# Mutations in a nanobody designed against an IS200-like transposase

The target was a bacterial transposase IS200-like domain-containing protein.

Target sequence: MIHAVWGTKSRHPYLTKEIRQGVISHIKENAQKKQIYIDTINGYTDHIHCLFGLNADISIAKTLQLIKGESAFWINQEKLTIPKFEWADEYFAASVSESQLNKVRAYILNQEEHHKKISFASEYENFIKKYNFTNHG

Starting nanobody, numbered sequentially along the chain: QVQLVESGGGLVQVGGSLRLSCVVSGSIFSESPVGWYRQAPGKRREMVADIYISGFTNYAGSVKGRFTISRDNAKKTSYLQMNNVKPEDTGVYYCRLFRGISYWGQGTQVTVSS

Co-folded model of the target and the binder:
Amino acid sequence: MIHAVWGTKSRHPYLTKEIRQGVISHIKENAQKKQIYIDTINGYTDHIHCLFGLNADISIAKTLQLIKGESAFWINQEKLTIPKFEWADEYFAASVSESQLNKVRAYILNQEEHHKKISFASEYENFIKKYNFTNHG
Amino acid sequence: QVQLVESGGGLVQVGGSLRLSCVVSGSIFSESPVGWYRQAPGKRREMVADIYISGFTNYAGSVKGRFTISRDNAKKTSYLQMNNVKPEDTGVYYCRLFRGISYWGQGTQVTVSS
Repeated sequence: MIHAVWGTKSRHPYLTKEIRQGVISHIKENAQKKQIYIDTINGYTDHIHCLFGLNADISIAKTLQLIKGESAFWINQEKLTIPKFEWADEYFAASVSESQLNKVRAYILNQEEHHKKISFASEYENFIKKYNFTNHG
Repeated sequence: QVQLVESGGGLVQVGGSLRLSCVVSGSIFSESPVGWYRQAPGKRREMVADIYISGFTNYAGSVKGRFTISRDNAKKTSYLQMNNVKPEDTGVYYCRLFRGISYWGQGTQVTVSS
């Protein structure tokens, strides 16, 4: 299982409560059609957390390209944001052991409460430091 | 001006069916996502279903498989077909049109009785 985190372009708070659940629902349905297993997905105004199963025949980078590209296109086709919607190019991704899955699921589902006190910028920097990864994995 | 008028609410028995309608005045209907929300007494307004310009639909988990949202652009009308209703479905149902901001109707009462 892979835990991926990516933000909106410039961390602009595009994902208002009015559209966020529709965007997340569309991502899940489109991923299912492409045989990408999403275990858990949630977000806040400026980012998405996604826990997904990595298929043996495609990379993490390709999986995220498929998800991010289609969702950005759909958001703009539906005119859900002003101005035009874009995801940031960067992402964080890490493998999750079987023993940690429930902790990661709970963390992902608690995004609204978590970000009452912690900005996405701070959360993302902590991920980079903890896992010693580059911004685009 | 954009006005949304819901109708079709009323009393329905548990396990029964009801169809709500939302007629939208104004030319922006076909260019806007449409949704249905509900509010029970003492609770927050919650999403029930959305239908997007592309035809993509999204449902609250509590209504999947029981409710169906649709739209008729010629009549500028959205429908919510409510089947196999439960007591938890009781509330005021609001139509919502999204175009930069949300436009709301006045609501229609649905009461599910046993």

All structures and effects on binding were computed with a model, and none was measured.

## CDR2 and the target helices

The Y52H mutant showed a large predicted loss relative to its parent, the starting nanobody. Tyr52 of CDR2 had rested against target Trp74, Glu78 and Leu80, whereas the mutant could not be placed reliably on the target. The smaller, more polar histidine probably covered the tryptophan and leucine less well.

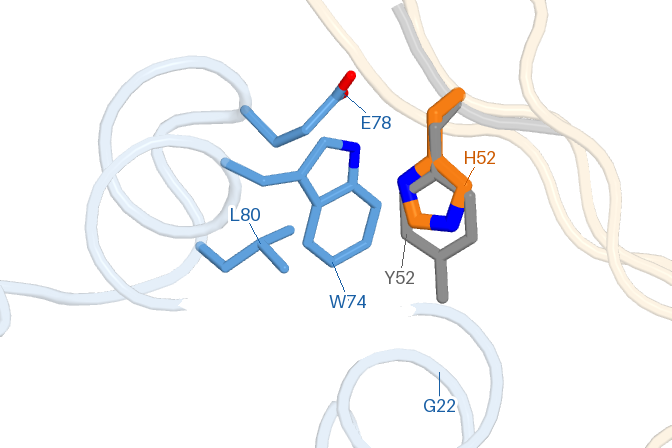
Y52H overlaid on the parent pose near target Trp74, Glu78 and Leu80, with the old side chain gray, the new one orange and target residues blue. Throughout, dashed lines are the polar contacts of just the one model drawn; the text follows the consensus of the predictions, so the two can differ.

F56I, also in CDR2, was strongly disfavored by the calculation. The parent's Phe56 spanned two helical segments of the target, touching Ser25, His26 and Glu29 on one and Trp74 on the other. No dependable pose emerged for the mutant, but a short, branched isoleucine plausibly lacked the reach and flat face needed here.

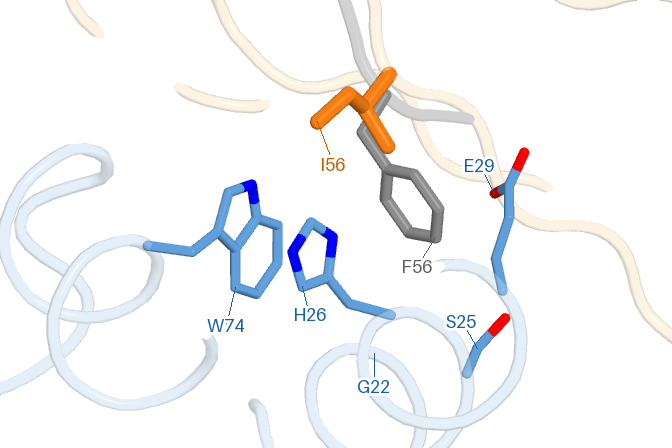
F56I overlaid on the parent pose beside target Ser25, His26, Glu29 and Trp74.

## Polar contacts of CDR2 and CDR3

Together, S54N and R96K were predicted to destabilize the complex greatly. Ser54 in CDR2 had formed hydrogen bonds with target Trp74 and Glu78, and Arg96 in CDR3 with the backbone of target Glu18. Asparagine is bulkier than serine, and lysine keeps arginine's charge without its planar array of donors. Either could have disturbed these bonds, although the mutant's binding mode was unresolved.

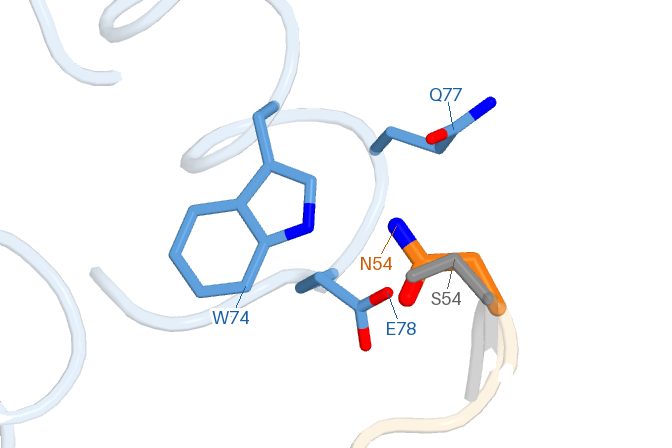
S54N superimposed on the parent pose near target Trp74, Gln77 and Glu78.

The mutant carrying N58Q and R96D underperformed in silico by a wide margin. Asn58 in CDR2 had touched and hydrogen-bonded to target Ser25, and glutamine lengthened that side chain by one carbon. Aspartate at binder position 96 removed a donor and may have repelled target Glu18. With two mutations and no reliable pose, the cause remained open.

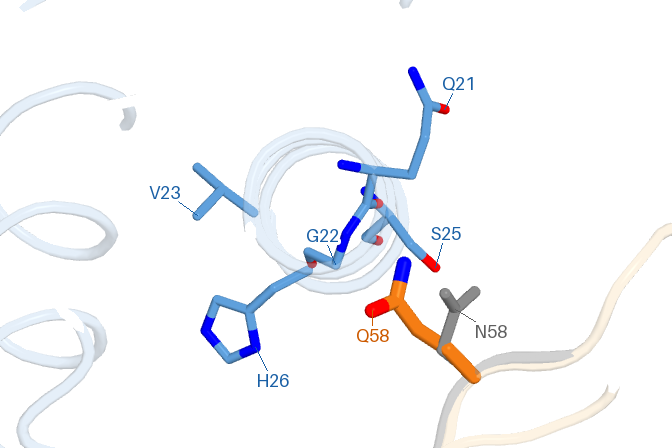
N58Q superimposed on the parent pose near target Gln21, Gly22 and Ser25.

## CDR3 and the aromatic contacts

Combining F98W and R99V in CDR3 produced a large predicted loss. The parent's Phe98 lay against target loop residues Glu18, Ile19 and Leu80, while its Arg99 sat near the similarly charged target Lys79. Valine would have removed that repulsion, so the larger indole may have fitted poorly, or valine may have altered the loop. The modelled complex was too uncertain to tell.

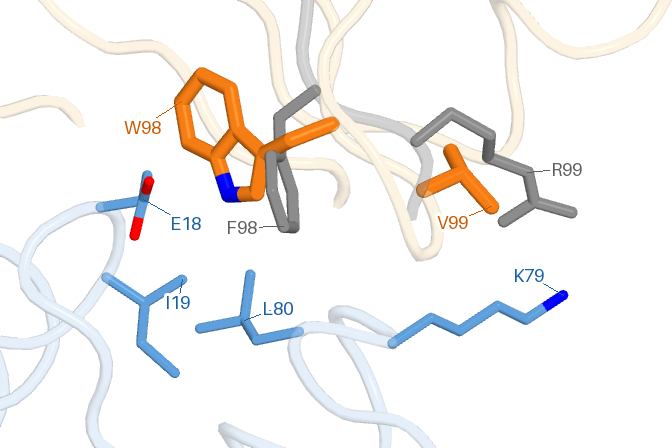
F98W and R99V with target Glu18, Ile19, Lys79 and Leu80.

The F56Y and F98Y pair was heavily disfavored by the calculation. Each mutation added a hydroxyl to a binder ring already in contact with the target, Phe56 at the helices and Phe98 at the loops. Burying a hydroxyl without a partner is costly and could explain the result, but no trustworthy pose showed whether this happened at either site.

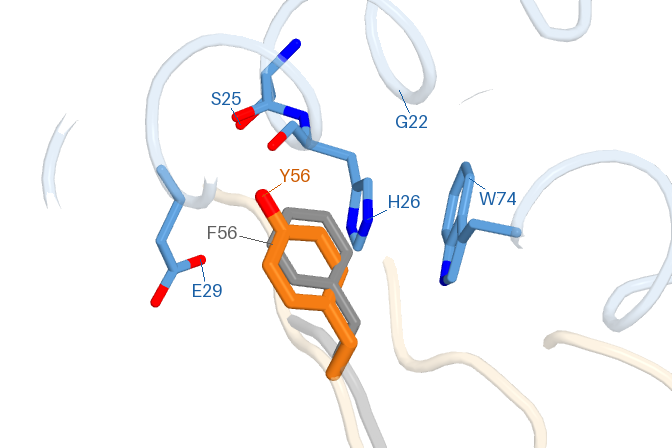
F56Y placed on the parent pose among target Ser25, His26, Glu29 and Trp74.

S102K in CDR3 was predicted to destabilize the complex severely. Binder Ser102 had only grazed target Glu18, and a lysine might have been expected to pair with that acid. Instead the mutant had no well-defined placement, a result the contacts did not explain.

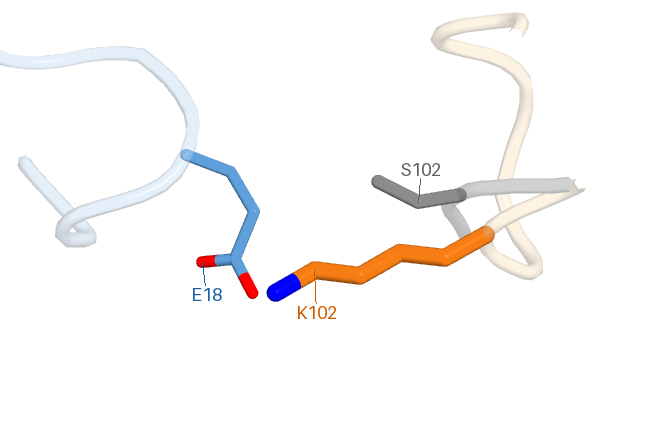
S102K placed on the parent pose next to target Glu18.

## CDR2 around target Glu78 and Glu29

I53V in CDR2 gave a predicted gain and became the new parent. Valine, one carbon smaller, kept the backbone hydrogen bond to target Glu78 but gave up isoleucine's packing against it. Elsewhere, binder Arg99 was no longer close to target Lys79. Reduced repulsion may have helped, since the local contacts offered no clear explanation.

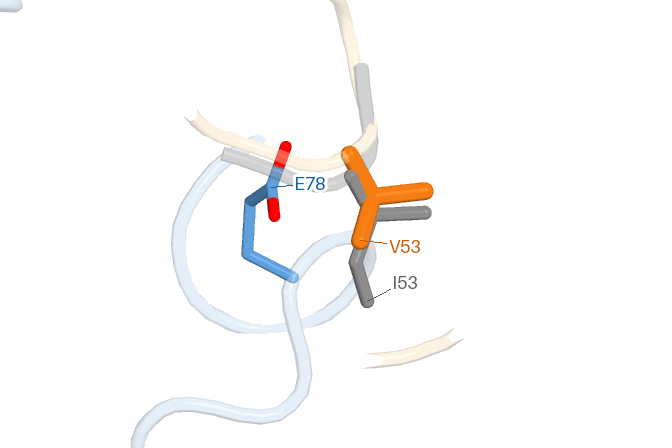
I53V beside target Glu78.

On the Val53 parent, F56W was favored by the calculation and was carried forward. Tryptophan retained the phenylalanine's contacts with target Ser25, His26, Glu29 and Trp74 and added a hydrogen bond to Glu29. An indole probably suited this site because it combines a broad aromatic face with an NH donor. Nearby, binder Asn58 left target Ser25 to hydrogen-bond with Gln21, and binder Ser54 lost its bond to target Trp74.

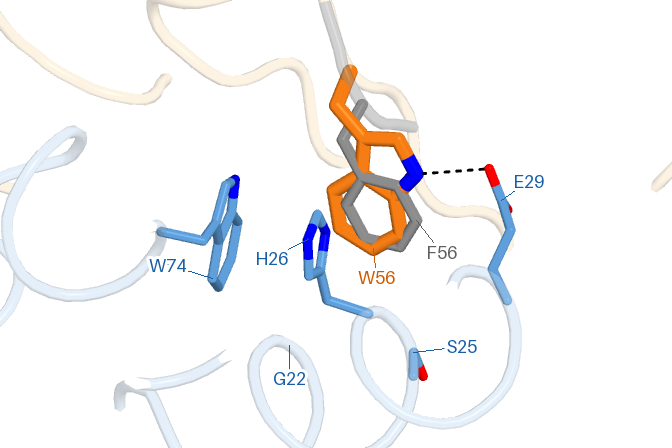
F56W among target Ser25, His26, Glu29 and Trp74.

Adding Y52H and S54N to the Val53/Trp56 parent led to a large predicted loss. Binder Tyr52 had covered target Trp74, Glu78 and Leu80, and binder Ser54 had held Glu78 through both backbone and side chain. The mutant's contacts could not be assigned. Y52H had been strongly disfavored alone and may have sufficed here, leaving the effect of S54N unknown.

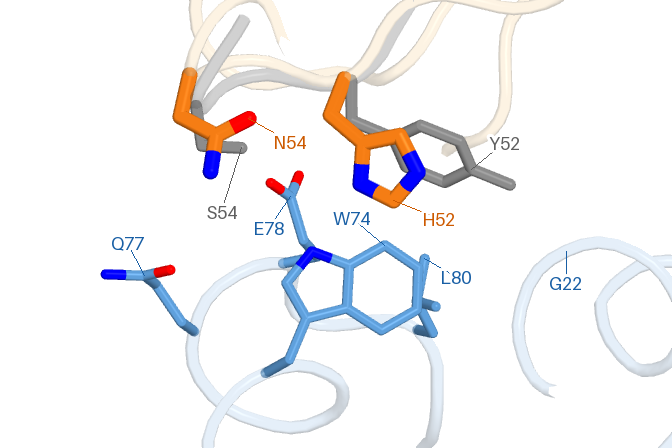
Y52H and S54N overlaid on the parent pose near target Trp74, Gln77, Glu78 and Leu80.

## Binder positions 58 and 98

The calculation strongly disfavored N58G combined with F98L. In the parent, Asn58 had bonded to target Gln21 and Phe98 had lain against target Glu18, Ile19 and Leu80. Glycine removed the amide and may have loosened the backbone, while leucine offered less surface than the ring. Both could have contributed, and no credible pose was obtained.

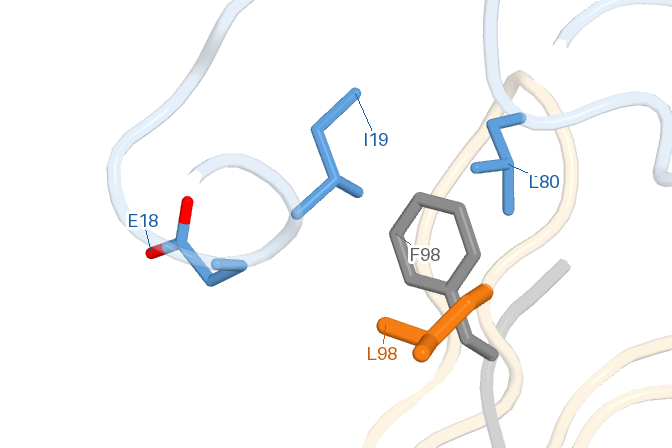
F98L with target Glu18, Ile19 and Leu80.

A mutant with V53I and N58R outperformed the parent in silico and replaced it. The restored Ile53 kept its backbone bond to target Glu78 and packed against both Glu78 and Lys79. At binder position 58, the hydrogen bond to target Gln21 gave way to packing against Gln21 and Gly22, and binder Ser102 gained a bond to target Glu18. Arginine's long chain may have suited the exposed helix surface at the glycine, but neither mutation was tested alone on this parent.

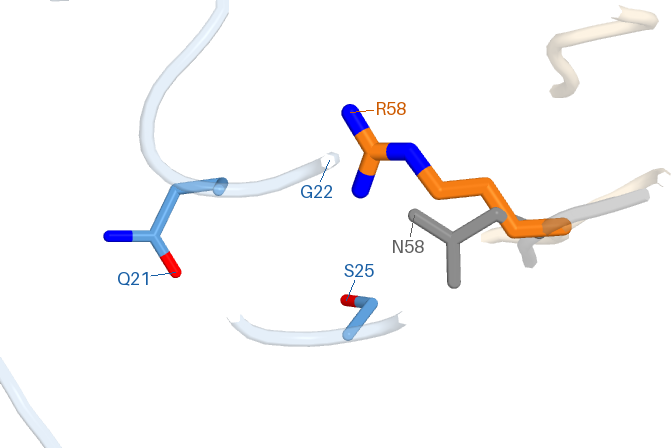
N58R near target Gln21, Gly22 and Ser25.

F98L alone, made on the Trp56/Arg58 parent, was predicted to destabilize the complex and was not kept. Leucine made only glancing contact with target Glu18, Ile19 and Leu80, where phenylalanine had packed. Binder Arg96 also lost its bond to the target Glu18 backbone, although binder Pro33 gained contact with target Leu80. Hydrophobicity alone therefore seemed insufficient without the ring's size and shape.

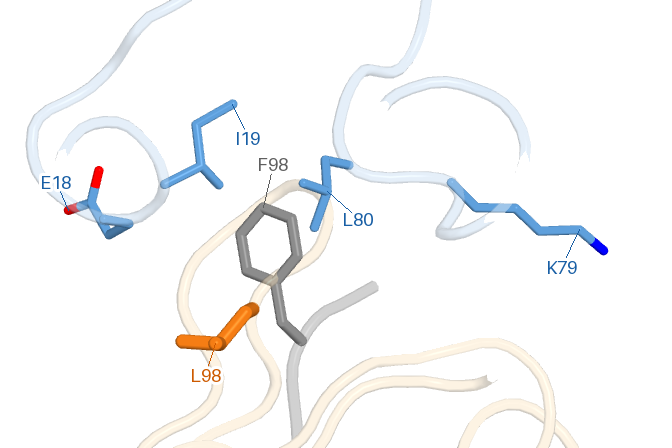
F98L beside target Glu18, Ile19, Lys79 and Leu80.

## CDR2 at target Trp74 and Leu80

Y52H, made on the same parent, underperformed greatly in silico. The tyrosine had still contacted target Trp74, Glu78 and Leu80, and histidine again left the binding mode undefined. The mutations retained elsewhere in CDR2 apparently did not reduce the dependence on this ring.

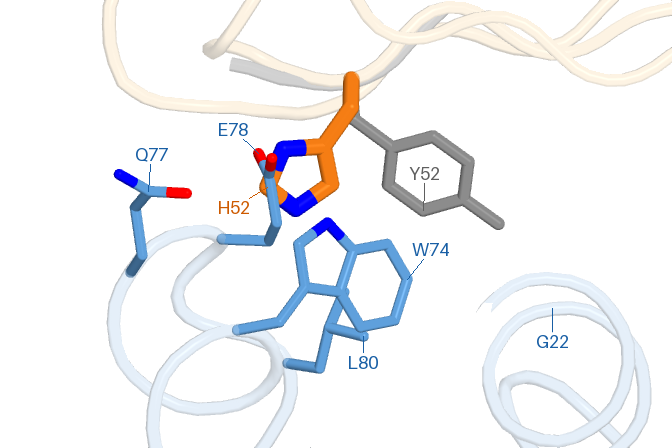
Y52H superimposed on the parent pose near target Trp74, Gln77, Glu78 and Leu80.

Y52S with R58Q incurred a large predicted loss. Serine removed the ring that had met target Trp74, Glu78 and Leu80, while glutamine shortened and neutralized the side chain lying on target Gln21 and Gly22. The mutant could not be positioned reliably. Loss of the tyrosine was a plausible cause given the histidine results, though R58Q may also have mattered.

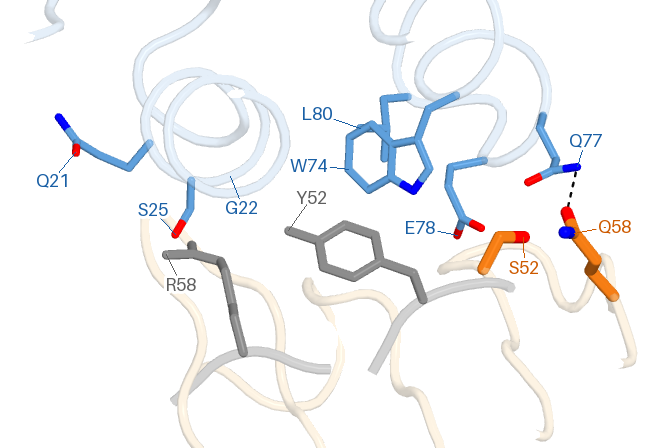
Y52S and R58Q with target Gln21, Gly22, Trp74, Glu78 and Leu80.

## The interface as a whole

The best design was the Trp56/Arg58 parent, which far outperformed the starting nanobody in silico and had a confidently predicted interface. Because position 53 had reverted to isoleucine, it differed from the start only by F56W and N58R.

Final nanobody: QVQLVESGGGLVQVGGSLRLSCVVSGSIFSESPVGWYRQAPGKRREMVADIYISGWTRYAGSVKGRFTISRDNAKKTSYLQMNNVKPEDTGVYYCRLFRGISYWGQGTQVTVSS

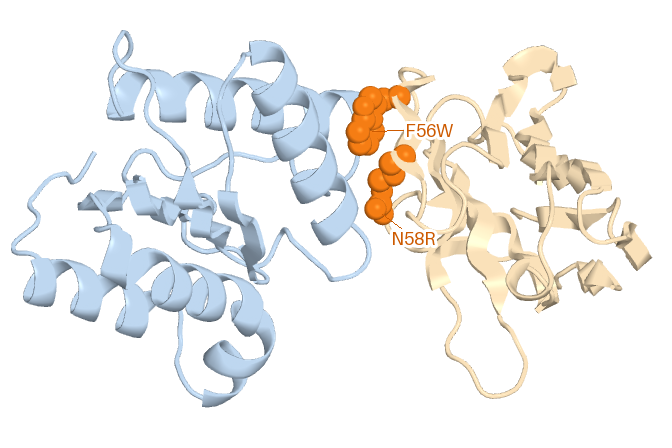
The final complex, with the target pale blue, the binder pale orange and the side chains changed from the start as orange spheres.

The predictions favored a binder built around three aromatic residues: Tyr52 against target Trp74, Glu78 and Leu80; Trp56 across the target helices, donating a hydrogen bond to Glu29; and Phe98 against target Glu18, Ile19 and Leu80. Single mutations supported each of these choices.

Around them, binder Ile53 and Ser54 hydrogen-bonded to target Glu78, binder Arg96 and Ser102 bonded to target Glu18, and the long binder Arg58 lay over target Gln21 and Gly22. Position 53 accepted isoleucine or valine, while preferences at 54, 58 and 96 were less certain because these changed only in double mutants. Target Lys79 touched binder Glu31 and was again near binder Arg99, so that like-charge pairing appeared tolerable.

The calculations argued against smaller side chains at the three aromatic positions and against lysine at 102. Tyrosine at 56, tyrosine or tryptophan at 98, and replacements of Ser54 or Arg96 also warranted caution, having appeared only in strongly disfavored pairs.